Design review of an antibody Fv against a clostridial RNA-binding protein

This site on an RNA-binding protein from Clostridia sets arginine and lysine side chains among methionine, valine and tyrosine. The chemical problem is to cover the nonpolar surface while compensating the charges that lose water in the process.

Target sequence: MEKRIMVGQIVKSKSGRDQGRYFLVSRISPEQKSVFLVDGDKRLLNNPKKKNLCHVQVTKMIAREIAEKIQKGVAPCDQEIKRYLKESKVD

Starting Fv: VH: QVQLVQSGAEVKKPGASVKVSCKASGYTSTFSEINWVRQAPGQGLEWMGDILVELGLTQYDKKFQGRVTMTRDTSISTAYMELSRLRSDDTAVYYCARASERSLYGYKHIVWGQGTTVTVSS VL: DIQMTQSPSFLSASVGDRVTITCRASQGILKFLAWYQQKPEKAPKRLIYAASNLSSGVPSRFSGSGSGTEFTLTISSLQPEDFATYYCQQLFDLSETFGQGTKLEIK

The two are predicted to dock like this:
Amino acid sequence: MEKRIMVGQIVKSKSGRDQGRYFLVSRISPEQKSVFLVDGDKRLLNNPKKKNLCHVQVTKMIAREIAEKIQKGVAPCDQEIKRYLKESKVD
Amino acid sequence: QVQLVQSGAEVKKPGASVKVSCKASGYTSTFSEINWVRQAPGQGLEWMGDILVELGLTQYDKKFQGRVTMTRDTSISTAYMELSRLRSDDTAVYYCARASERSLYGYKHIVWGQGTTVTVSS
Amino acid sequence: DIQMTQSPSFLSASVGDRVTITCRASQGILKFLAWYQQKPEKAPKRLIYAASNLSSGVPSRFSGSGSGTEFTLTISSLQPEDFATYYCQQLFDLSETFGQGTKLEIK
């Protein structure tokens, strides 16, 4: 059974201090049960927050340009991640 | 532009499977989804699942987990929905819908197939 | 899962009336909402996307508004051809849930 989630997808946290906040998925664990979350502000690319998929709500939003960079092995910058979330009105 | 043509009506017995096809013609974008929606007689619309065409990634409503499989063959621009272990309450019209051109809060374009009637009777 | 509740379930109105149908989400969905019209034995037709954007070819008497958890579809002057069932759909998460529908009957 495949669950649709990909790098660059936007998720909403369902638990913890960051409940209700939105993040970009920067990496998916090899077993595909956990995701690494960044917001370009408190959770930077070099120190993402790891969460189980059951603790996030996956949205239909995908930051396509950022996802393409990561897929090609090109690091996006934290500032463009922060900007994407702000312009999508989910910061 | 894009048109969706679905396979014809089917009559099935309980316990069988049905596979409905949905063929797209015309221009396709690099990012699109095929959604499958059904409607039992006299009832509302029920979302069954979707497939991200480019990657073949699927998401199914939990009601259909374990009974539904959605696939696509990009070489012939066709998506498929297969529902197994059919019951009489699976009698419905099954629609495919293609959503494309993502905007901030939704898809700018959507096209529906004509619907496929599936009747499950003993 | 996000529950979508429409009200009313049935509505009877006269030609020329202003009609309002509401849709409530069980959690915030921003503006990820579409409205559909369905006539008997036909595929649904999308009227509104992104809560308020009118789809191509849809008469200007149709409008949508709202964000978060409450949304409305308004028909400013009801016409005989508006007899149909109306559905909202959230597109915020991967479940893409429909409301239960509102059947509009013309008096």
């Amino acid at each position: 059974m495949e669950k649709r989630i990909m790098v660059g997808q936007i998720v909403k946290s369902k638990s913890g201090r960051d409940q209700g906040r939105y993040f970009l998925v920067s990496r998916i664990s090899p077993e595909q049960k956990s995701v690494f979350l960044v917001d370009g502000d408190k959770r930077l690319l070099n120190n993402p927050k790891k969460k189980n998929l059951c603790h996030v709500q996956v949205t239909k939003m995908i930051a396509r340009e950022i996802a393409e960079k990561i897929q090609k092995g090109v690091a996006p910058c934290d500032q463009e991640i922060k900007r994407y979330l702000k312009e999508s009105k989910v910061d | 532009q894009v048109q969706l043509v679905q396979s014809g009506a089917e009559v099935k017995k309980p316990g069988a499977s049905v596979k409905v096809s949905c063929k797209a013609s015309g221009y396709t974008s690099t990012f699109s989804e095929i959604n499958w929606v059904r409607q039992a007689p006299g009832q509302g619309l029920e979302w069954m699942g979707d497939i991200l065409v480019e990657l073949g990634l699927t998401q199914y409503d939990k009601k259909f987990q374990g009974r539904v499989t959605m696939t696509r063959d990009t070489s012939i621009s066709t998506a498929y929905m297969e529902l197994s272990r059919l019951r009489s309450d699976d009698t419905a019209v099954y629609y495919c819908a293609r959503a494309s051109e993502r905007s901030l809060y939704g898809y700018k374009h959507i096209v529906w197939g004509q619907g496929t009637t599936v009747t499950v009777s003993s | 899962d996000i529950q979508m509740t429409q009200s009313p379930s049935f509505l009877s109105a006269s030609v020329g009336d202003r009609v309002t149908i509401t849709c409530r989400a069980s959690q915030g969905i921003l503006k990820f909402l579409a409205w559909y019209q369905q006539k008997p034995e036909k595929a649904p037709k999308r009227l509104i996307y992104a809560a308020s954007n009118l789809s191509s070819g849809v008469p200007s008497r149709f409008s949508g508004s709202g964000s978060g958890t409450e949304f409305t579809l308004t028909i400013s002057s009801l016409q005989p051809e508006d007899f149909a069932t109306y559905y909202c759909q959230q597109l915020f998460d991967l479940s893409e849930t429909f409301g239960q529908g509102t059947k509009l009957e013309i008096k």

Binder residues are marked HC (heavy chain) or LC (light chain), and unmarked residues belong to the target. Numbering is sequential along each chain. All structures are modeled, and every verdict on binding is a prediction drawn from them, with nothing measured. Each trial alters the running best, initially the starting Fv, and is compared with it.

Trial 1. HC D50W replaces a CDR-H2 aspartate that forms salt bridges with target R4 and K60. Predicted binding is greatly reduced. The variant has no reliable bound position, probably because tryptophan removes the charge pairing, crowds the two basic side chains, or both.

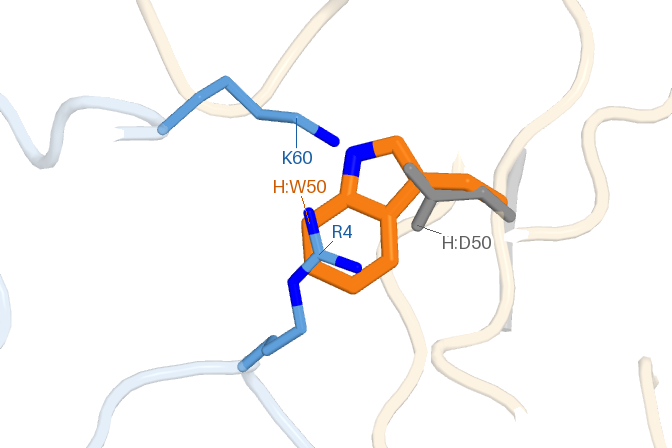
HC D50W overlaid on the earlier design's pose, with the old side chain gray, the new one orange, and target R4 and K60 blue. Throughout, dashed lines are the polar contacts of just the one model drawn; the description keeps to bonds found in a majority of the models.

Trial 2. HC T58R changes a CDR-H2 threonine that grazes target E2 and R4. The ranking is about the same. Arginine only brushes R4, and HC L52 loses its packing against that residue. The position seems too peripheral for the added charge to matter.

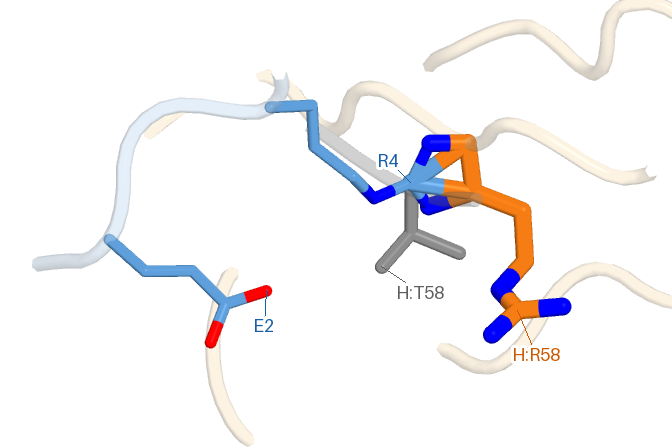
HC T58R with target E2 and R4.

Trial 3. HC G56K adds a side chain at a CDR-H2 glycine with no consistent target contact. Predicted binding is essentially unchanged. Lysine finds no partner either and presumably stays in solvent. Elsewhere, LC E96 gains packing against K60, while HC L52 loses it against R4.

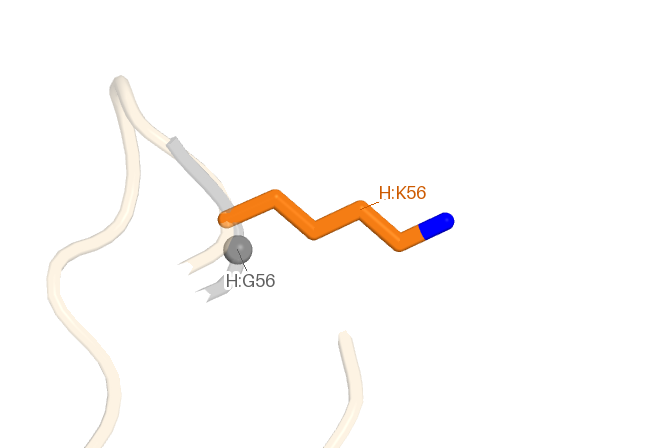
HC G56K, with the old binder overlaid on the new pose.

Trial 4. HC F31D replaces a CDR-H1 phenylalanine that has no lasting contact with the target. The variant ranks about level with the running best. Aspartate just reaches R64 without forming a salt bridge, which may be why the complementary charge brings no benefit.

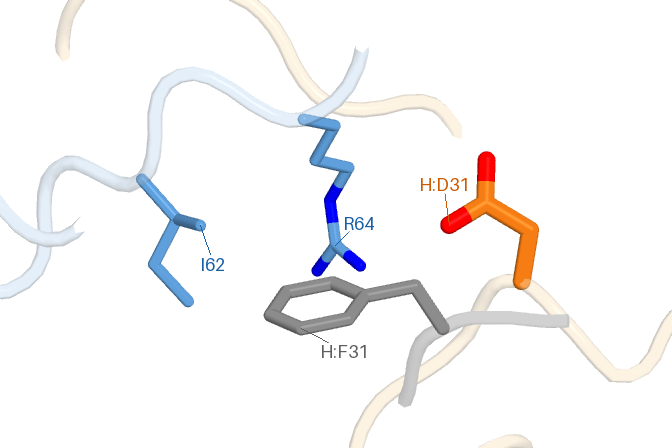
HC F31D with target I62 and R64.

Trial 5. HC F31Y adds a hydroxyl to the same unengaged ring. This design ranks worse. Tyrosine lies against R64 and hydrogen-bonds to E68, while LC L94 loses its packing with K60. These contacts do not clearly explain the decline, but they show that a new hydrogen bond need not be a net gain.

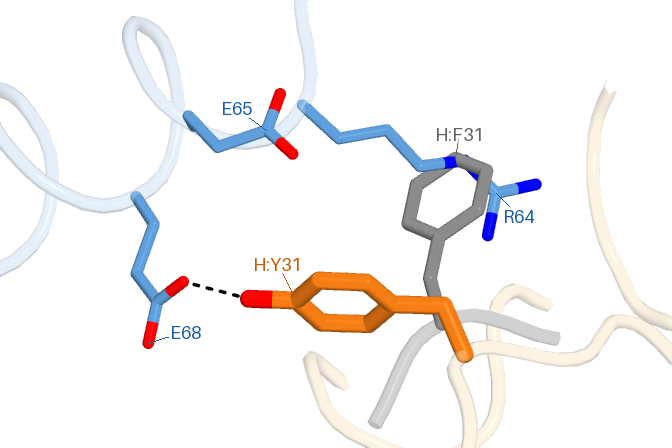
HC F31Y with target R64, E65 and E68, the old binder overlaid on the new pose.

Trial 6. LC D93Y changes a CDR-L3 aspartate in light contact with the target stretch from Q57 to K60. The variant ranks far worse, and its placement on the target is uncertain. The aspartate's sparse contacts do not account for so large an effect. It may support the loop's shape or complement the nearby positive charge.

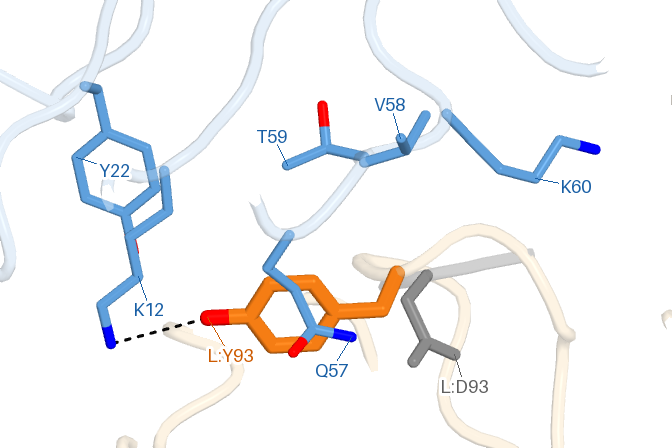
LC D93Y with target K12, Y22, Q57, V58, T59 and K60.

Trial 7. HC Y105V shortens a CDR-H3 residue that skims target S88 and K89. Predicted binding holds about steady. Valine makes no regular contact, and neighboring HC L104 shifts from S88 to Y84 and E87. The tyrosine apparently contributes little in this design.

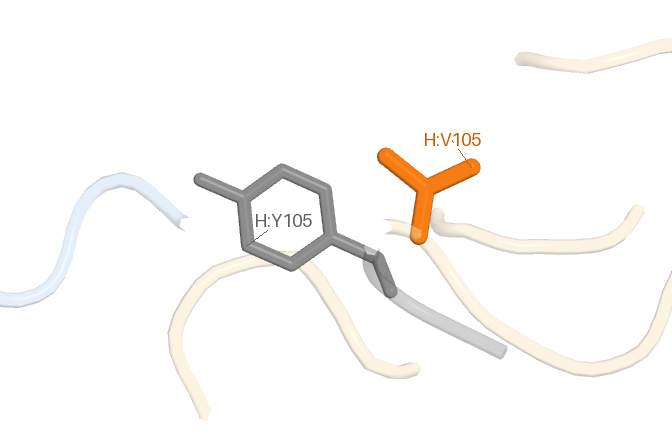
HC Y105V, with the old binder overlaid on the new pose.

Trial 8. LC F92D replaces a CDR-L3 phenylalanine whose ring rests against target Y22, Q57 and T59 and whose backbone hydrogen-bonds to that of K60. Predicted binding is sharply reduced, and no dependable complex emerges. A short, charged side chain probably cannot replace the ring's broad packing, which may also hold the backbones together.

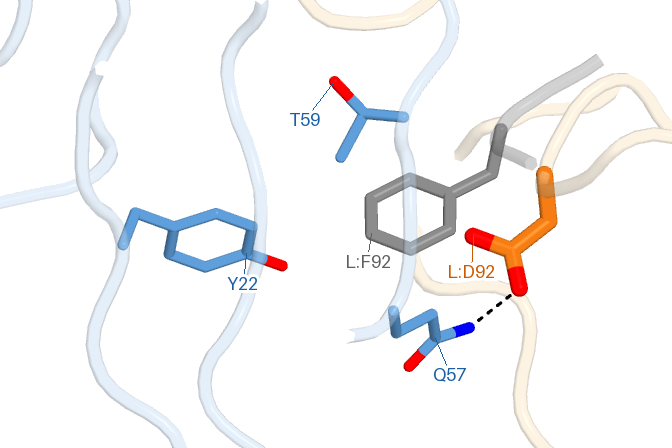
LC F92D with target Y22, Q57 and T59.

Trial 9. LC L94F enlarges a CDR-L3 leucine nestled among target R4, V58 and K60. The design ranks far worse, with no trustworthy pose from which to read new contacts. Both side chains are hydrophobic, so the likely problem is the size and rigid shape of the ring.

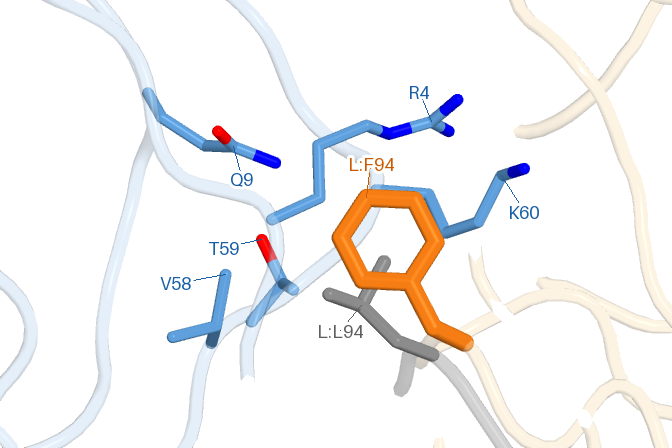
LC L94F with target R4, Q9, V58, T59 and K60.

Trial 10. HC G56L returns to the glycine that lacks a target partner. The ranking hardly moves. Leucine also stays clear of the target, while HC L57 gains contact with M6, HC R102 nears the like charge of R64, and HC E33 loses its salt bridge to R4. As with lysine, the side chain probably points away from the interface.

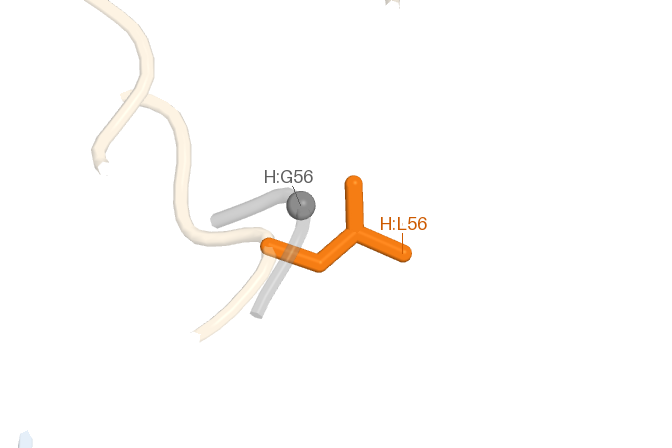
HC G56L, with the old binder overlaid on the new pose.

Trial 11. HC L57E puts an acid in place of a CDR-H2 leucine that leans on target R4. Predicted binding is about unchanged. Glutamate keeps that packing but forms no salt bridge, and the one between HC E33 and R4 is lost. Its methylene groups may simply stand in for leucine.

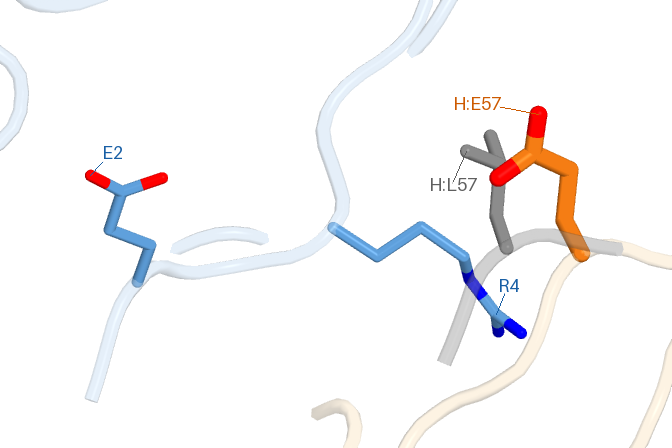
HC L57E with target E2 and R4.

Trial 12. LC D93R reverses the charge of the aspartate lying loosely along target Q57 to K60. Predicted binding is severely reduced, and the Fv cannot be placed with confidence. Repulsion from K60 is plausible, but neutral tyrosine is also very costly here. Loss of the aspartate, or added bulk, would fit both results.

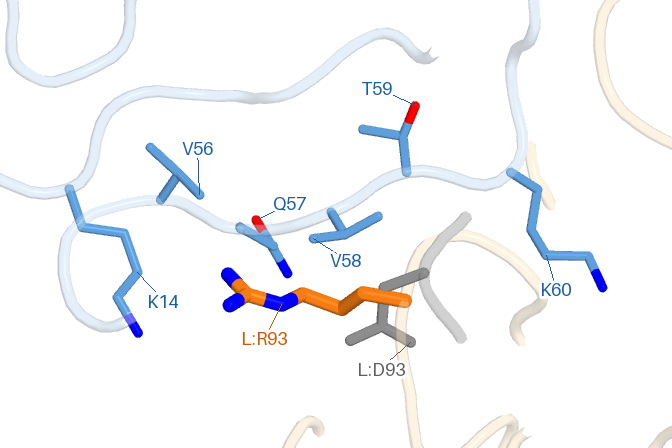
LC D93R overlaid on the earlier design's pose, with target K14, V56, Q57, V58, T59 and K60.

Trial 13. LC E96S removes a CDR-L3 glutamate that forms a salt bridge with target K60. Predicted binding is improved, and the variant becomes the running best. Serine hydrogen-bonds to K60, while LC L94 loses its packing against that lysine. Since HC E33 and HC D50 already pair with K60, a third carboxylate may cost more in desolvation and repulsion between acids than it returns.

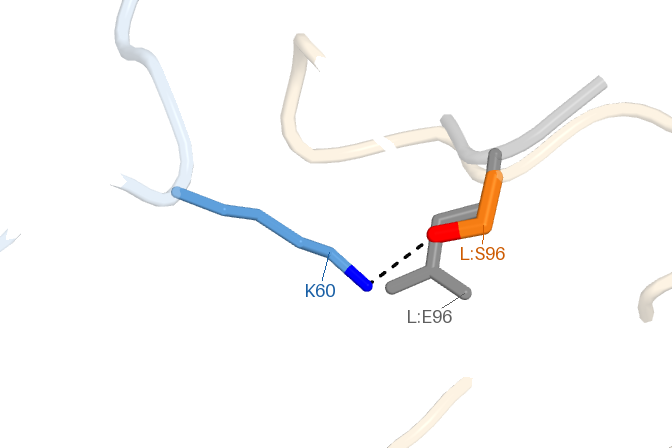
LC E96S with target K60.

Trial 14. LC F32N, made alongside the retained LC E96S, replaces a CDR-L1 phenylalanine resting on target M61. It ranks better and is carried forward. Asparagine keeps the M61 contact, and HC Y105 now packs against M61 and hydrogen-bonds to the S88 backbone. HC L52 also gains contact with M6, while LC D93 loses packing with Q57. The smaller side chain may leave room for CDR-H3 to settle against the target.

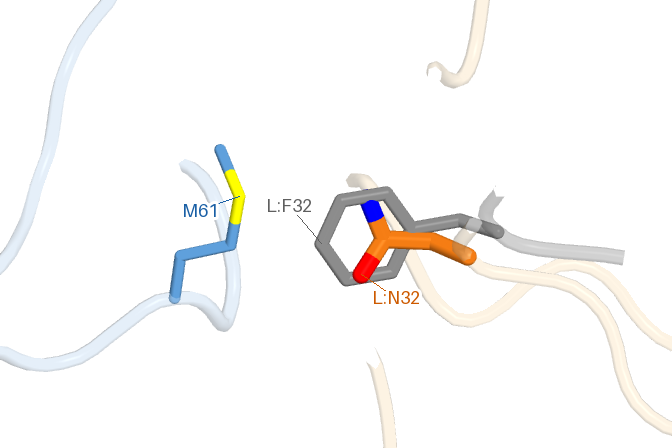
LC F32N with target M61.

Trial 15. HC F31D recurs on the new running best, where the phenylalanine now lies against target M6, R64 and E68. Again the ranking is about the same. Aspartate makes only glancing contact with R64, and HC L52 gains packing against R4. Even when engaged, the ring appears dispensable.

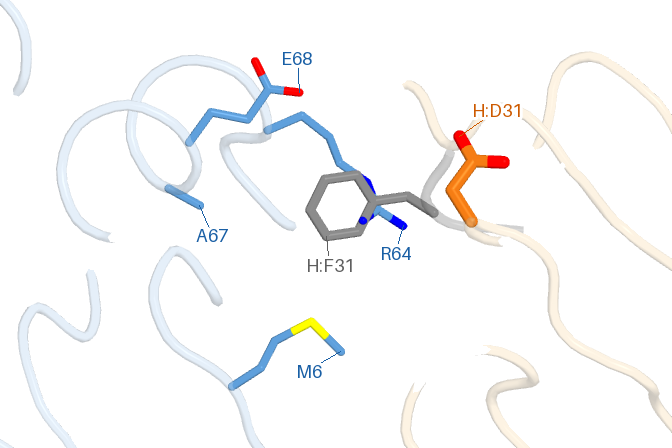
HC F31D with target M6, R64, A67 and E68.

Trial 16. HC L104R changes a CDR-H3 leucine that sits against target S88. Predicted binding is improved, so this substitution joins the two in the light chain. Arginine lies along Y84, E87 and S88, forming a salt bridge with E87 and a hydrogen bond with S88. HC Y107 also gains a hydrogen bond to R4. Arginine's long stem and charged tip probably suit this partly acidic helix face better than leucine does.

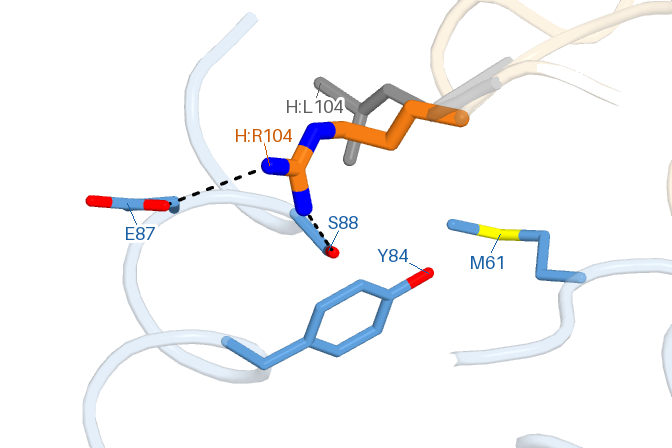
HC L104R with target M61, Y84, E87 and S88.

Trial 17. HC Q59H alters a CDR-H2 glutamine in marginal contact with target K3 and R4. The variant ranks about level and is not kept. Histidine only grazes R4, and HC L57 picks up contact with E2. Neither side chain seems engaged enough to matter.

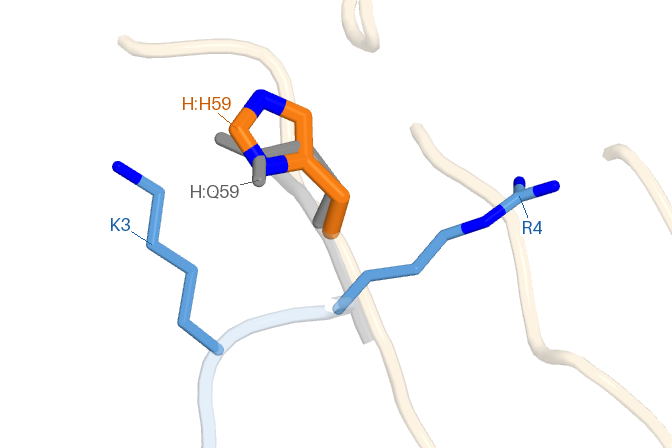
HC Q59H with target K3 and R4.

Trial 18. LC L91Q replaces a CDR-L3 leucine that just reaches target K60. Predicted binding is effectively unchanged, and the running best stands. Glutamine has the same faint contact, and the hydrogen bond between HC Y107 and R4 disappears. The new amide apparently finds no useful partner on the target.

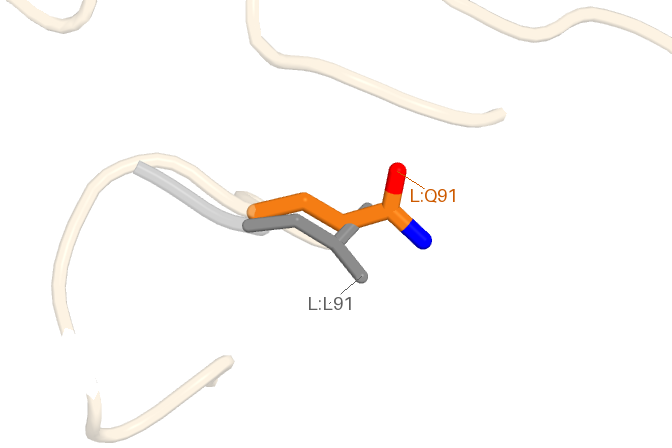
Close-up of LC L91Q.

The best design overall is LC E96S + LC F32N + HC L104R. It ranks far better than the starting Fv, and its interface is predicted with confidence.

Final Fv: VH: QVQLVQSGAEVKKPGASVKVSCKASGYTSTFSEINWVRQAPGQGLEWMGDILVELGLTQYDKKFQGRVTMTRDTSISTAYMELSRLRSDDTAVYYCARASERSRYGYKHIVWGQGTTVTVSS VL: DIQMTQSPSFLSASVGDRVTITCRASQGILKNLAWYQQKPEKAPKRLIYAASNLSSGVPSRFSGSGSGTEFTLTISSLQPEDFATYYCQQLFDLSSTFGQGTKLEIK

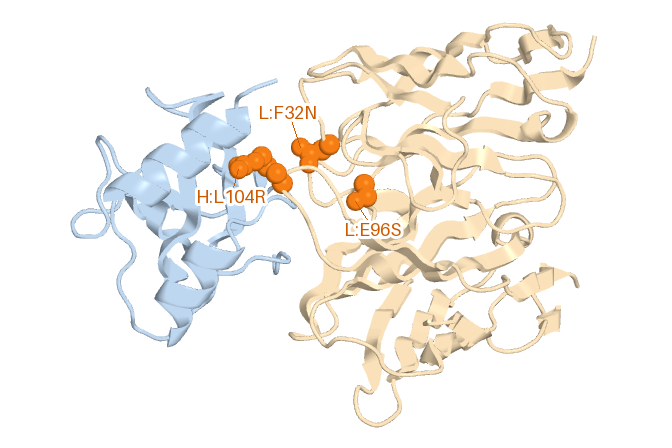
The final complex, with the target pale blue, the binder pale orange, and the side chains of LC E96S + LC F32N + HC L104R as orange spheres.

The predictions favor a binder that meets target R4 and K60 with two acids, HC E33 and HC D50, and offers K60 a small, neutral hydrogen-bonding partner at LC 96. Of those two acids, only HC D50 is tested, and only against tryptophan. In CDR-L3, they favor an aromatic ring at LC 92 against Y22 and T59, leucine at LC 94 against R4 and V58, and aspartate at LC 93 despite its slight contact. Beside M61, the smaller, polar asparagine is preferred to phenylalanine at LC 32. At HC 104, the preference is for a long, basic side chain that reaches E87.

The changes to avoid are bulky replacements at HC 50, LC 93 and LC 94, an acid in place of the LC 92 ring, and tyrosine at HC 31. HC 56 through HC 59 and LC 91 accept the substitutions tried without predicted gain. HC 105 tolerates valine in the starting Fv, but its tyrosine engages M61 and S88 in the final design, so that tolerance may no longer hold.